Designing a minibinder against a glycosyl transferase family 28 protein

The target is a glycosyl transferase family 28 C-terminal domain-containing protein from Chloroflexota.

Target sequence: MGPLEETALAIAEARLPITLVVIAGRNQKLKARLEARTWPIPAFVYGFVRDMPTFMRAADVLVTKAGPGTISEALNASLPMILYSRLPGQEDGNIPYVTENGAGIWAPSVPKIVSALRYWQTNRAAYAQARQACREMARPTAARDIARCLMERLQTLQRHPPATPAQIASVEDQ

Starting binder sequence: NRLKERLTKAFREIYRERYGVDPEYYGNIDDSILVPNEENFELLERYQELMERFEESEDEEEQEEIFREILDVLDEIERR

Computed backbone of the complex, before any changes:
């Protein structure tokens, strides 16, 4: 039984009023095992996910290893993190960077993961502070502003409308 | 289908500009668990359904409508 399976089951057995989305990645055997289980709380299992930024923005909490790409994506999604392990060779600041700025909790054991989840579930002010820390650490939206300028120059709608209008419409202010 | 190819390219450009990565970026998120917001989970399921319908669609008017719905759902997810 791998670390992901053990972790997800232990969280589920705490019976917190939450739903789990478990990302098995490319491990098809793990995905099948997780899907075959009866879960004491709602749990949804996914394999390989190509549009992870969308999944992260639909979530309240991420429980993961301390990968720099994952951390960056979570910060941009305003997604507080519970970090339970570190990737080999990445001892040089990922965990303190997240935890000391308030965007996450270091939880290197299953009981600590459950405690961190319960903490944010029951302390809404602490959770809100963690989300705000993520927003403060996130990159600015300068790429969106540049895209907006470029879209105004692409006025070919009248001759080839299907490819361009959706692109222009989607860049309008949010 | 040429419209589908153009819309797929446009989506990739929008997604990259918005999120800093291509939608086909395969960030390795081994041992990851998300705890969804209940309201946003319904939007995530709708987003995935729309993506699947877009991939299967062969009618250009339908493709255009689905594409707009995909972007609307993404905007709604991002607002939360």
């Amino acid at each position: 039984m791998g670390p992901l399976e053990e972790t997800a089951l232990a969280i589920a057995e705490a019976r917190l009023p939450i739903t789990l989305v478990v990302i098995a990645g490319r491990n098809q055997k793990l995905k099948a095992r997780l899907e075959a289980r009866t879960w004491p709380i709602p749990a949804f299992v996914y394999g390989f996910v190509r549009d992870m930024p969308t999944f992260m923005r639909a979530a309240d909490v991420l429980v993961t290893k301390a990968g720099p790409g994952t951390i960056s994506e979570a910060l941009n999604a305003s997604l507080p993190m519970i970090l339970y392990s570190r990737l080999p060779g990445q001892e040089d600041g990922n965990i303190p960077y997240v935890t000391e700025n308030g965007a996450g909790i270091w939880a290197p054991s299953v009981p600590k993961i459950v405690s961190a989840l319960r903490y944010w579930q029951t302390n809404r002010a602490a959770y809100a502070q963690a989300r705000q820390a993520c927003r403060e650490m996130a990159r600015p939206t300068a790429a969106r502003d540049i895209a907006r300028c470029l879209m105004e120059r692409l006025q070919t709608l009248q001759r080839h409308p299907p490819a361009t209008p959706a692109q222009i419409a989607s860049v309008e202010d949010q | 289908n040429r419209l589908k190819e153009r819309l797929t390219k446009a989506f990739r450009e929008i997604y990259r500009e918005r999120y800093g990565v291509d939608p086909e970026y395969y960030g390795n998120i081994d041992d990851s668990i998300l705890v969804p917001n209940e309201e946003n989970f319904e939007l995530l399921e709708r987003y995935q359904e729309l993506m699947e319908r877009f991939e299967e669609s062969e009618d250009e008017e339908e493709q255009e409508e689905i594409f707009r719905e995909i972007l609307d759902v993404l905007d709604e997810i991002e607002r939360r």

All structures and binding outcomes here are predicted by computation, and none has been measured in an experiment.

The first variant changes the binder from D to S at position 31 and F to Y at position 67. D31, in the binder's strand, touches target L4, forms a salt bridge with K65 and hydrogen bonds to Y84; F67, in its third helix, has no lasting target contact. Predicted binding is about the same, so the starting design remains the current lead. S31 keeps only the L4 contact, suggesting that the salt bridge is dispensable.

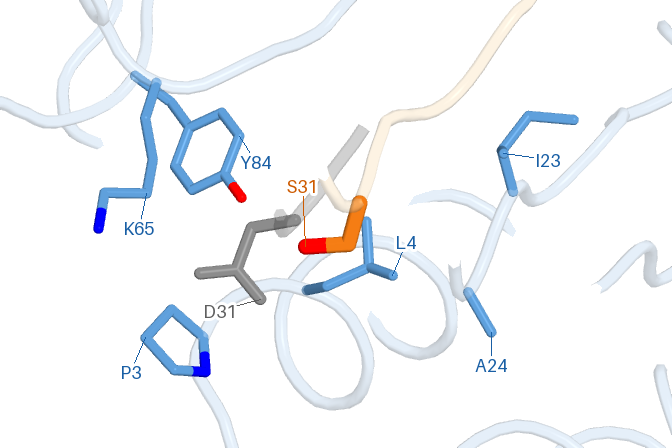
D to S at position 31, with the old side chain gray, the new one orange, and target residues including L4, K65 and Y84 blue. Here and below, any dashes link polar atoms that lie close in one sampled model; the text goes by what most predictions agree on, which may be fewer bonds.

Next come A to Y at position 10 and L to S at position 74. A10, in the first helix, lies outside the interface, while L74, in the third, rests against target T54. The pair is predicted to impair binding. Neither new residue holds a target contact, and the binder shifts. Losing the hydrophobic leucine may be responsible, though tyrosine could also contribute.

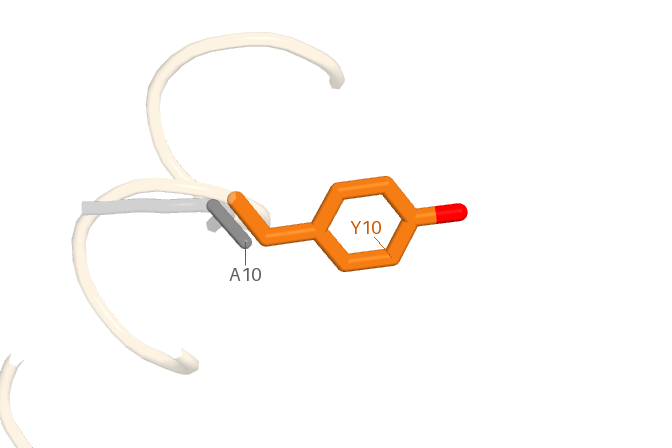
A to Y at position 10, with no target residue near enough to draw.

Another variant replaces E with P at position 13 and P with D at position 23. Helical E13 makes no persistent contact, and loop residue P23 grazes target R50 and D51. This is a poorer predicted binder. D23 settles against R50, but the binder moves and its Y15 and S32 lose hydrogen bonds to the target. Proline may be disturbing the first helix.

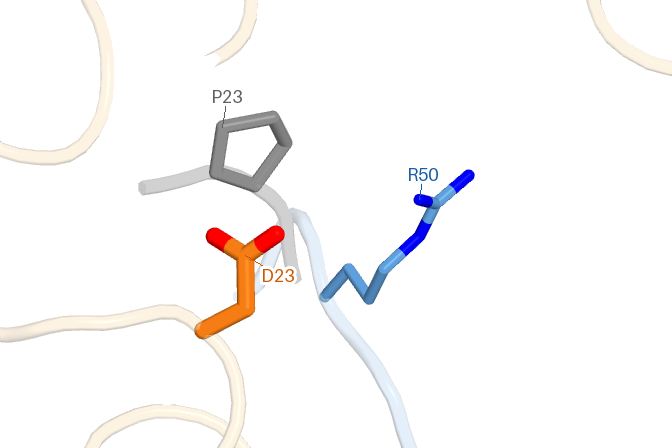
P to D at position 23, beside target R50.

N to R at position 37 is paired with E to D at position 64. N37, just past the strand, bonds backbone to backbone with target A58 and touches D60; binder E64 is outside the interface. Predicted binding hardly moves, and neither replacement is kept. R37 gains a salt bridge with target D60 but approaches target R131, whose like charge may offset the gain.

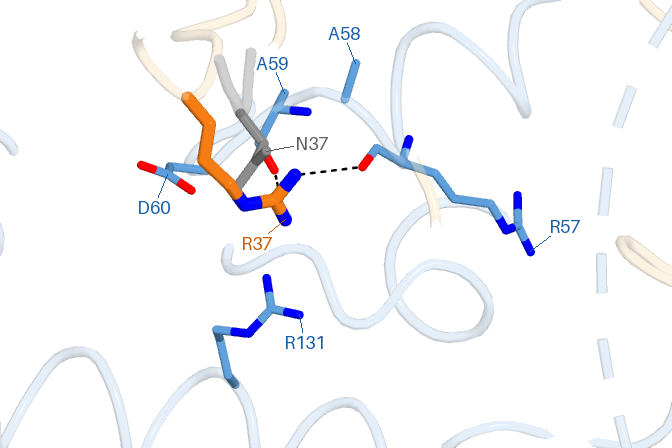
N to R at position 37, with target R57, A58, D60 and R131.

Now consider D to Q at position 30 and R to K at position 80. D30, just before the strand, brushes target T64, and R80, at the binder's end, brushes target R131. The variant is a better predicted binder and becomes the current lead. In a shifted pose, Q30 lies against target F48, V49 and M52 and hydrogen bonds to the backbone of G25 and V49. K80 bonds to the target backbone at R57 and A59. Either set of contacts could explain the gain.

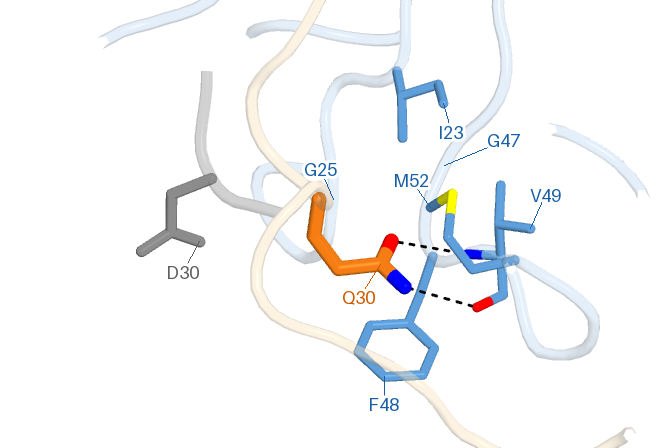
D to Q at position 30, with target G25, F48, V49 and M52.

A single replacement follows, L to F at position 74, where leucine now only skims target T54. It is predicted to impair binding. The ring engages T54 no more closely, and binder N28 and Q30 lose packing against target E73 and V49, respectively. With the earlier serine variant, this suggests that leucine's size and shape suit the position.

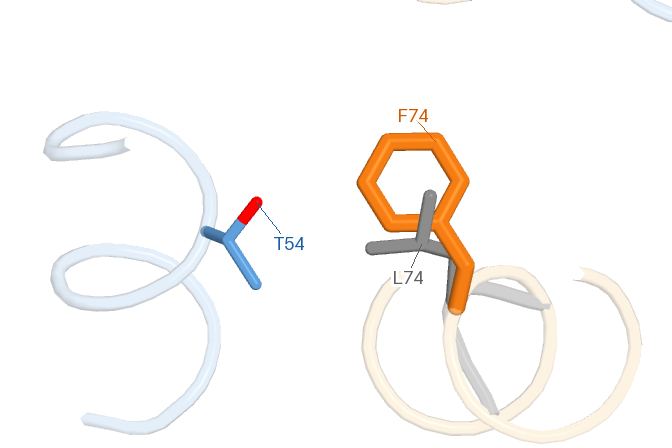
L to F at position 74, beside target T54.

The next variant changes Y to S at position 25, a loop site where tyrosine lies against target P53 and E73 and hydrogen bonds to the latter. Predicted binding improves, and S25 joins the current lead. Serine has only glancing contact with target R50, M52 and P53, while binder L34 regains packing against target V21. The local contacts do not readily explain the gain.

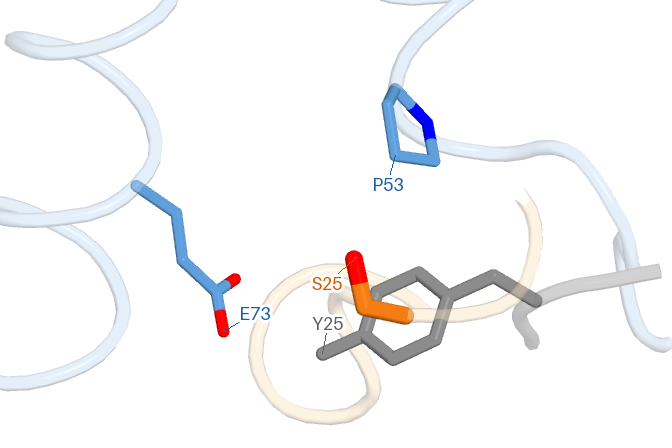
Y to S at position 25, with target P53 and E73.

Q to D at position 30 comes with E to D at position 78. Q30 occupies the target's F48, V49 and M52 patch, while E78 grazes target R57. The result is a poorer predicted binder. D30 turns to target K65 and T70, and binder N28 loses its hold on target G69 and E73. A short, charged side chain probably suits the largely nonpolar patch less well than glutamine, although that replacement is not isolated.

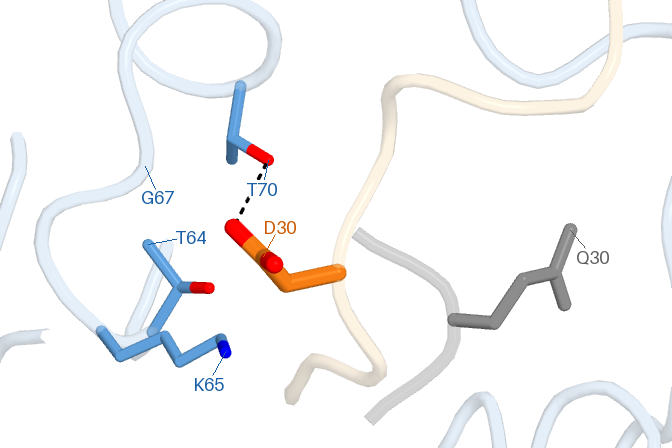
Q to D at position 30, with target T64, K65 and T70.

Two loop replacements come next, V to H at position 21 and I to R at position 29. V21 touches target P53, and I29 nestles against target M56, L62 and T70. Together they are predicted to impair binding severely. Both new residues make only marginal contacts, the binder shifts, and its Y15 loses its hydrogen bonds to target T54. The likely cost is placing polar or charged groups on mostly hydrophobic surfaces.

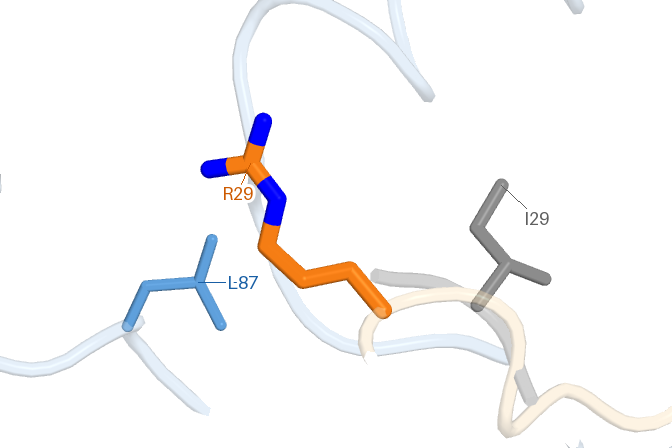
I to R at position 29, near target L87.

N to R at position 37 is now tried alone. In the current lead, N37 hydrogen bonds to target D60. This variant is a poorer predicted binder. R37 again pairs with D60 near target R131 and bonds to the backbone of target R57, while binder K80 loses its own bond there. Competition with K80, absent before, may explain the different outcome.

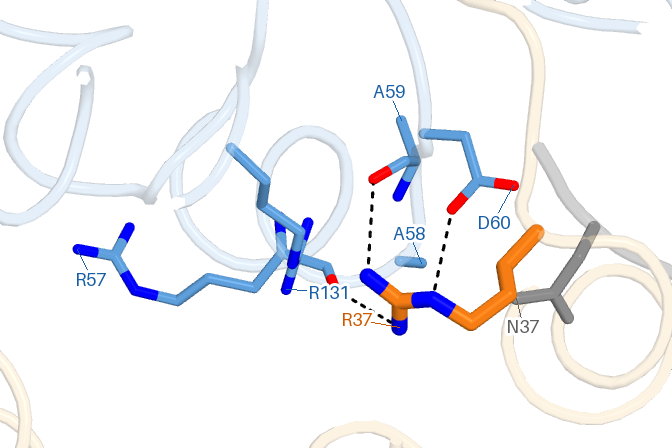
N to R at position 37, with target R57, A59, D60 and R131.

Another variant changes Y to G at position 26, where tyrosine lightly touches target M52. The replacement is predicted to impair binding. Glycine keeps that faint contact, but binder Q30, L34 and K80 each lose an interaction. Added flexibility may loosen the loop and alter how the binder sits.

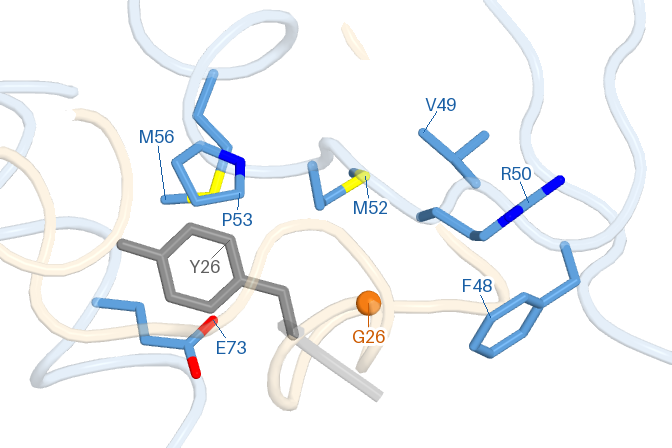
Y to G at position 26, with target F48, V49, R50 and M52.

I to Y at position 33 is combined with N to I at position 37. Strand residue I33 fits against target L4, T7 and A8 and pairs with the backbone of V63; N37 bonds to target D60. This is a far poorer predicted binder. Y33 touches more of the target, adding L20 and V22, and I37 still contacts D60, but binder N28 loses contacts with target G69, T70 and E73. The larger ring may wedge the interface out of alignment, though the loss of asparagine could matter too.

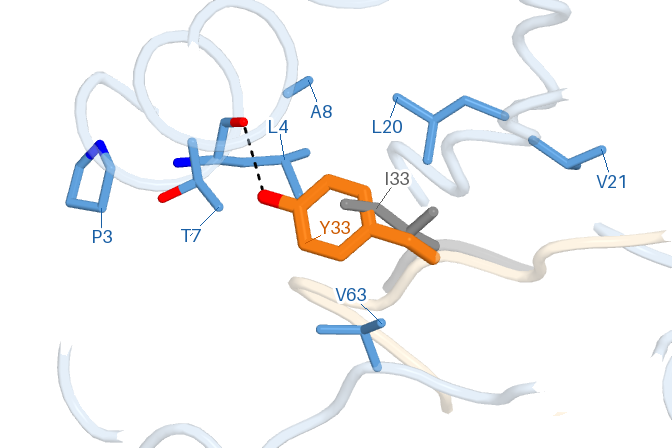
I to Y at position 33, with target L4, T7, A8, L20 and V63.

Also in the strand are D to F at position 31 and L to Y at position 34. D31 touches target L4, while L34 pairs with the backbone of target V21 and sits among V21, I23, F55, A59 and L62. Predicted binding falls sharply. The binder cannot be placed reliably, so no new contacts can be described. Tyrosine may be too large and polar for the leucine's pocket, but F31 may share the blame.

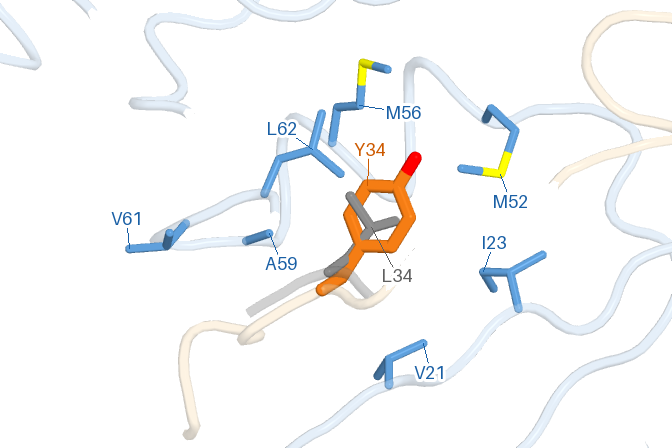
L to Y at position 34, with target V21, I23, A59 and L62.

The next variant carries Y to K at position 26 and Q to K at position 30. Y26 brushes target M52, and Q30 rests on target F48, V49 and M52. The pair is predicted to impair binding. K26 has no lasting contact and K30 only skims target I23. Positive charge plausibly suits this nonpolar patch beside target R50 poorly.

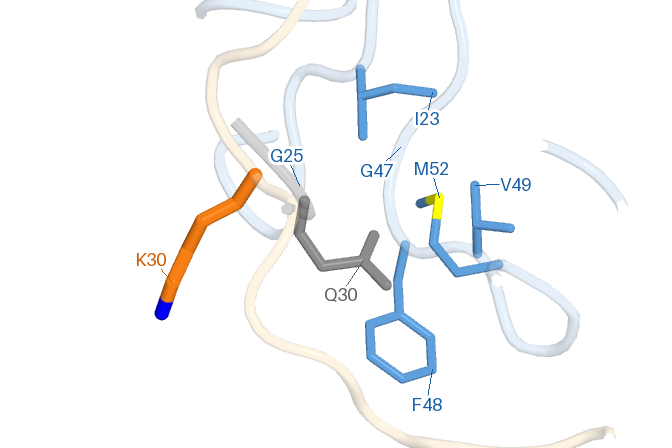
Q to K at position 30, with target I23, F48, V49 and M52.

I to A at position 29 accompanies K to R at position 80. I29 contacts target M56, L62 and T70; K80 bonds to the target backbone at R57 and A59 and forms a salt bridge with D60. Predicted binding is essentially unchanged, and the current lead stays. A29 finds target M52 and E73, while R80 merely grazes target R131. Neither original side chain appears essential, which hints that the earlier R29 variant suffered from more than losing isoleucine.

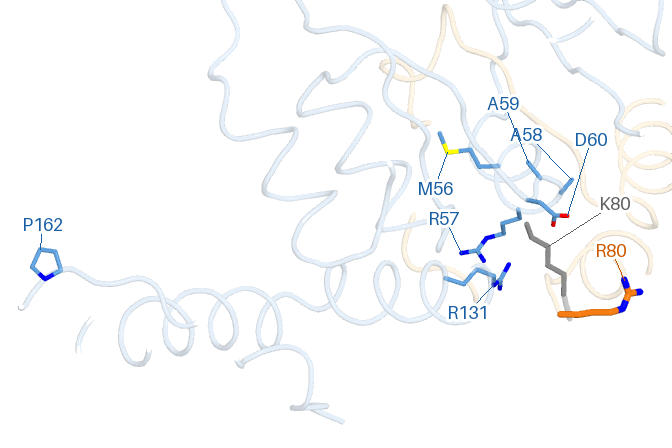
K to R at position 80, with target R57, A59, D60 and R131.

Now take Y to F at position 19 and P to F at position 36. Y19, in the first helix, leans on target R57 and hydrogen bonds to N76; P36, at the strand's end, touches target T19 and V21. The variant is a better predicted binder and becomes the current lead. F19 stays on R57, while F36 covers target V21, A58 and A59 and bonds backbone to backbone with T19. Unlike proline, phenylalanine has a backbone NH, so extended strand pairing is a plausible reason, though the replacements are not separated. The gain comes even as binder Q30 loses contacts with target F48, V49 and M52.

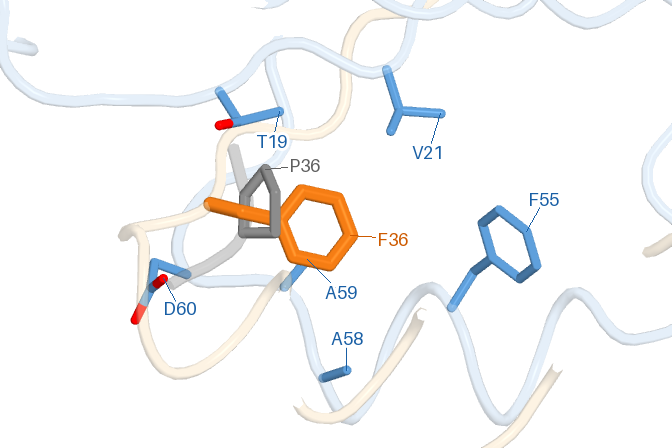
P to F at position 36, with target T19, V21, A58 and A59.

A further variant changes S to F at position 25. Serine now touches target P53 and pairs through its backbone with R50 and M52. Predicted binding stays level, so serine is retained. F25 lies against target E73 instead. Since a ring is tolerated here, bulk alone seems not to explain why serine outdid tyrosine.

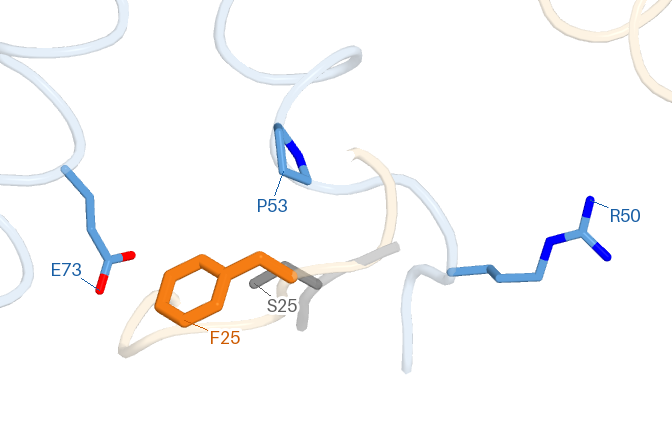
S to F at position 25, with target R50, P53 and E73.

The best design overall carries Y to F at position 19, Y to S at 25, D to Q at 30, P to F at 36 and R to K at 80. It is a far better predicted binder than the starting design, with a confidently modelled interface.

Final binder sequence: NRLKERLTKAFREIYRERFGVDPESYGNIQDSILVFNEENFELLERYQELMERFEESEDEEEQEEIFREILDVLDEIERK

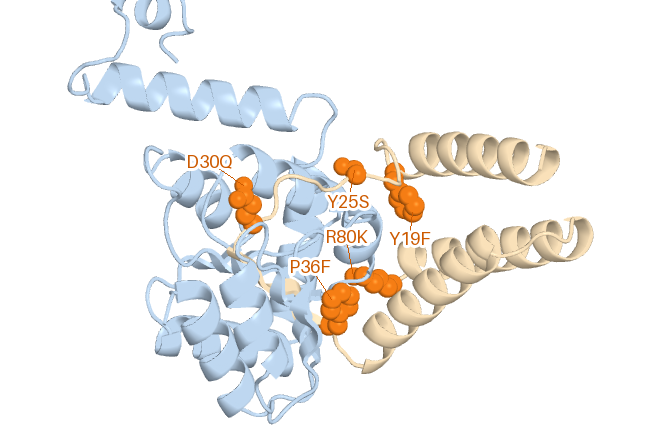
The final complex, with the target pale blue, the binder pale orange and the replaced side chains as orange spheres.

The predictions favor a binder whose strand, at positions 31 to 36, pairs with the target backbone along T19 to I23 and D60 to V63. That strand carries hydrophobic side chains: isoleucine at 33, leucine at 34, valine at 35 and phenylalanine at 36. Around it, binder Y15, F19, F41, L44 and I77 cover target F44 and the helix from P53 to A58. The favored loop has a small hydrophobic residue at 21, serine or phenylalanine at 25, tyrosine at 26, a nonpolar residue at 29 and neutral glutamine at 30, with N28 reaching target E73. Asparagine suits binder position 37, and leucine suits 74.

The predictions disfavor glycine at 26, phenylalanine at 74, and arginine at 37 when K80 is present. With less certainty about the individual replacements, they also argue against charge at 26, 29 or 30, proline within the first helix, and tyrosine at 33 or 34.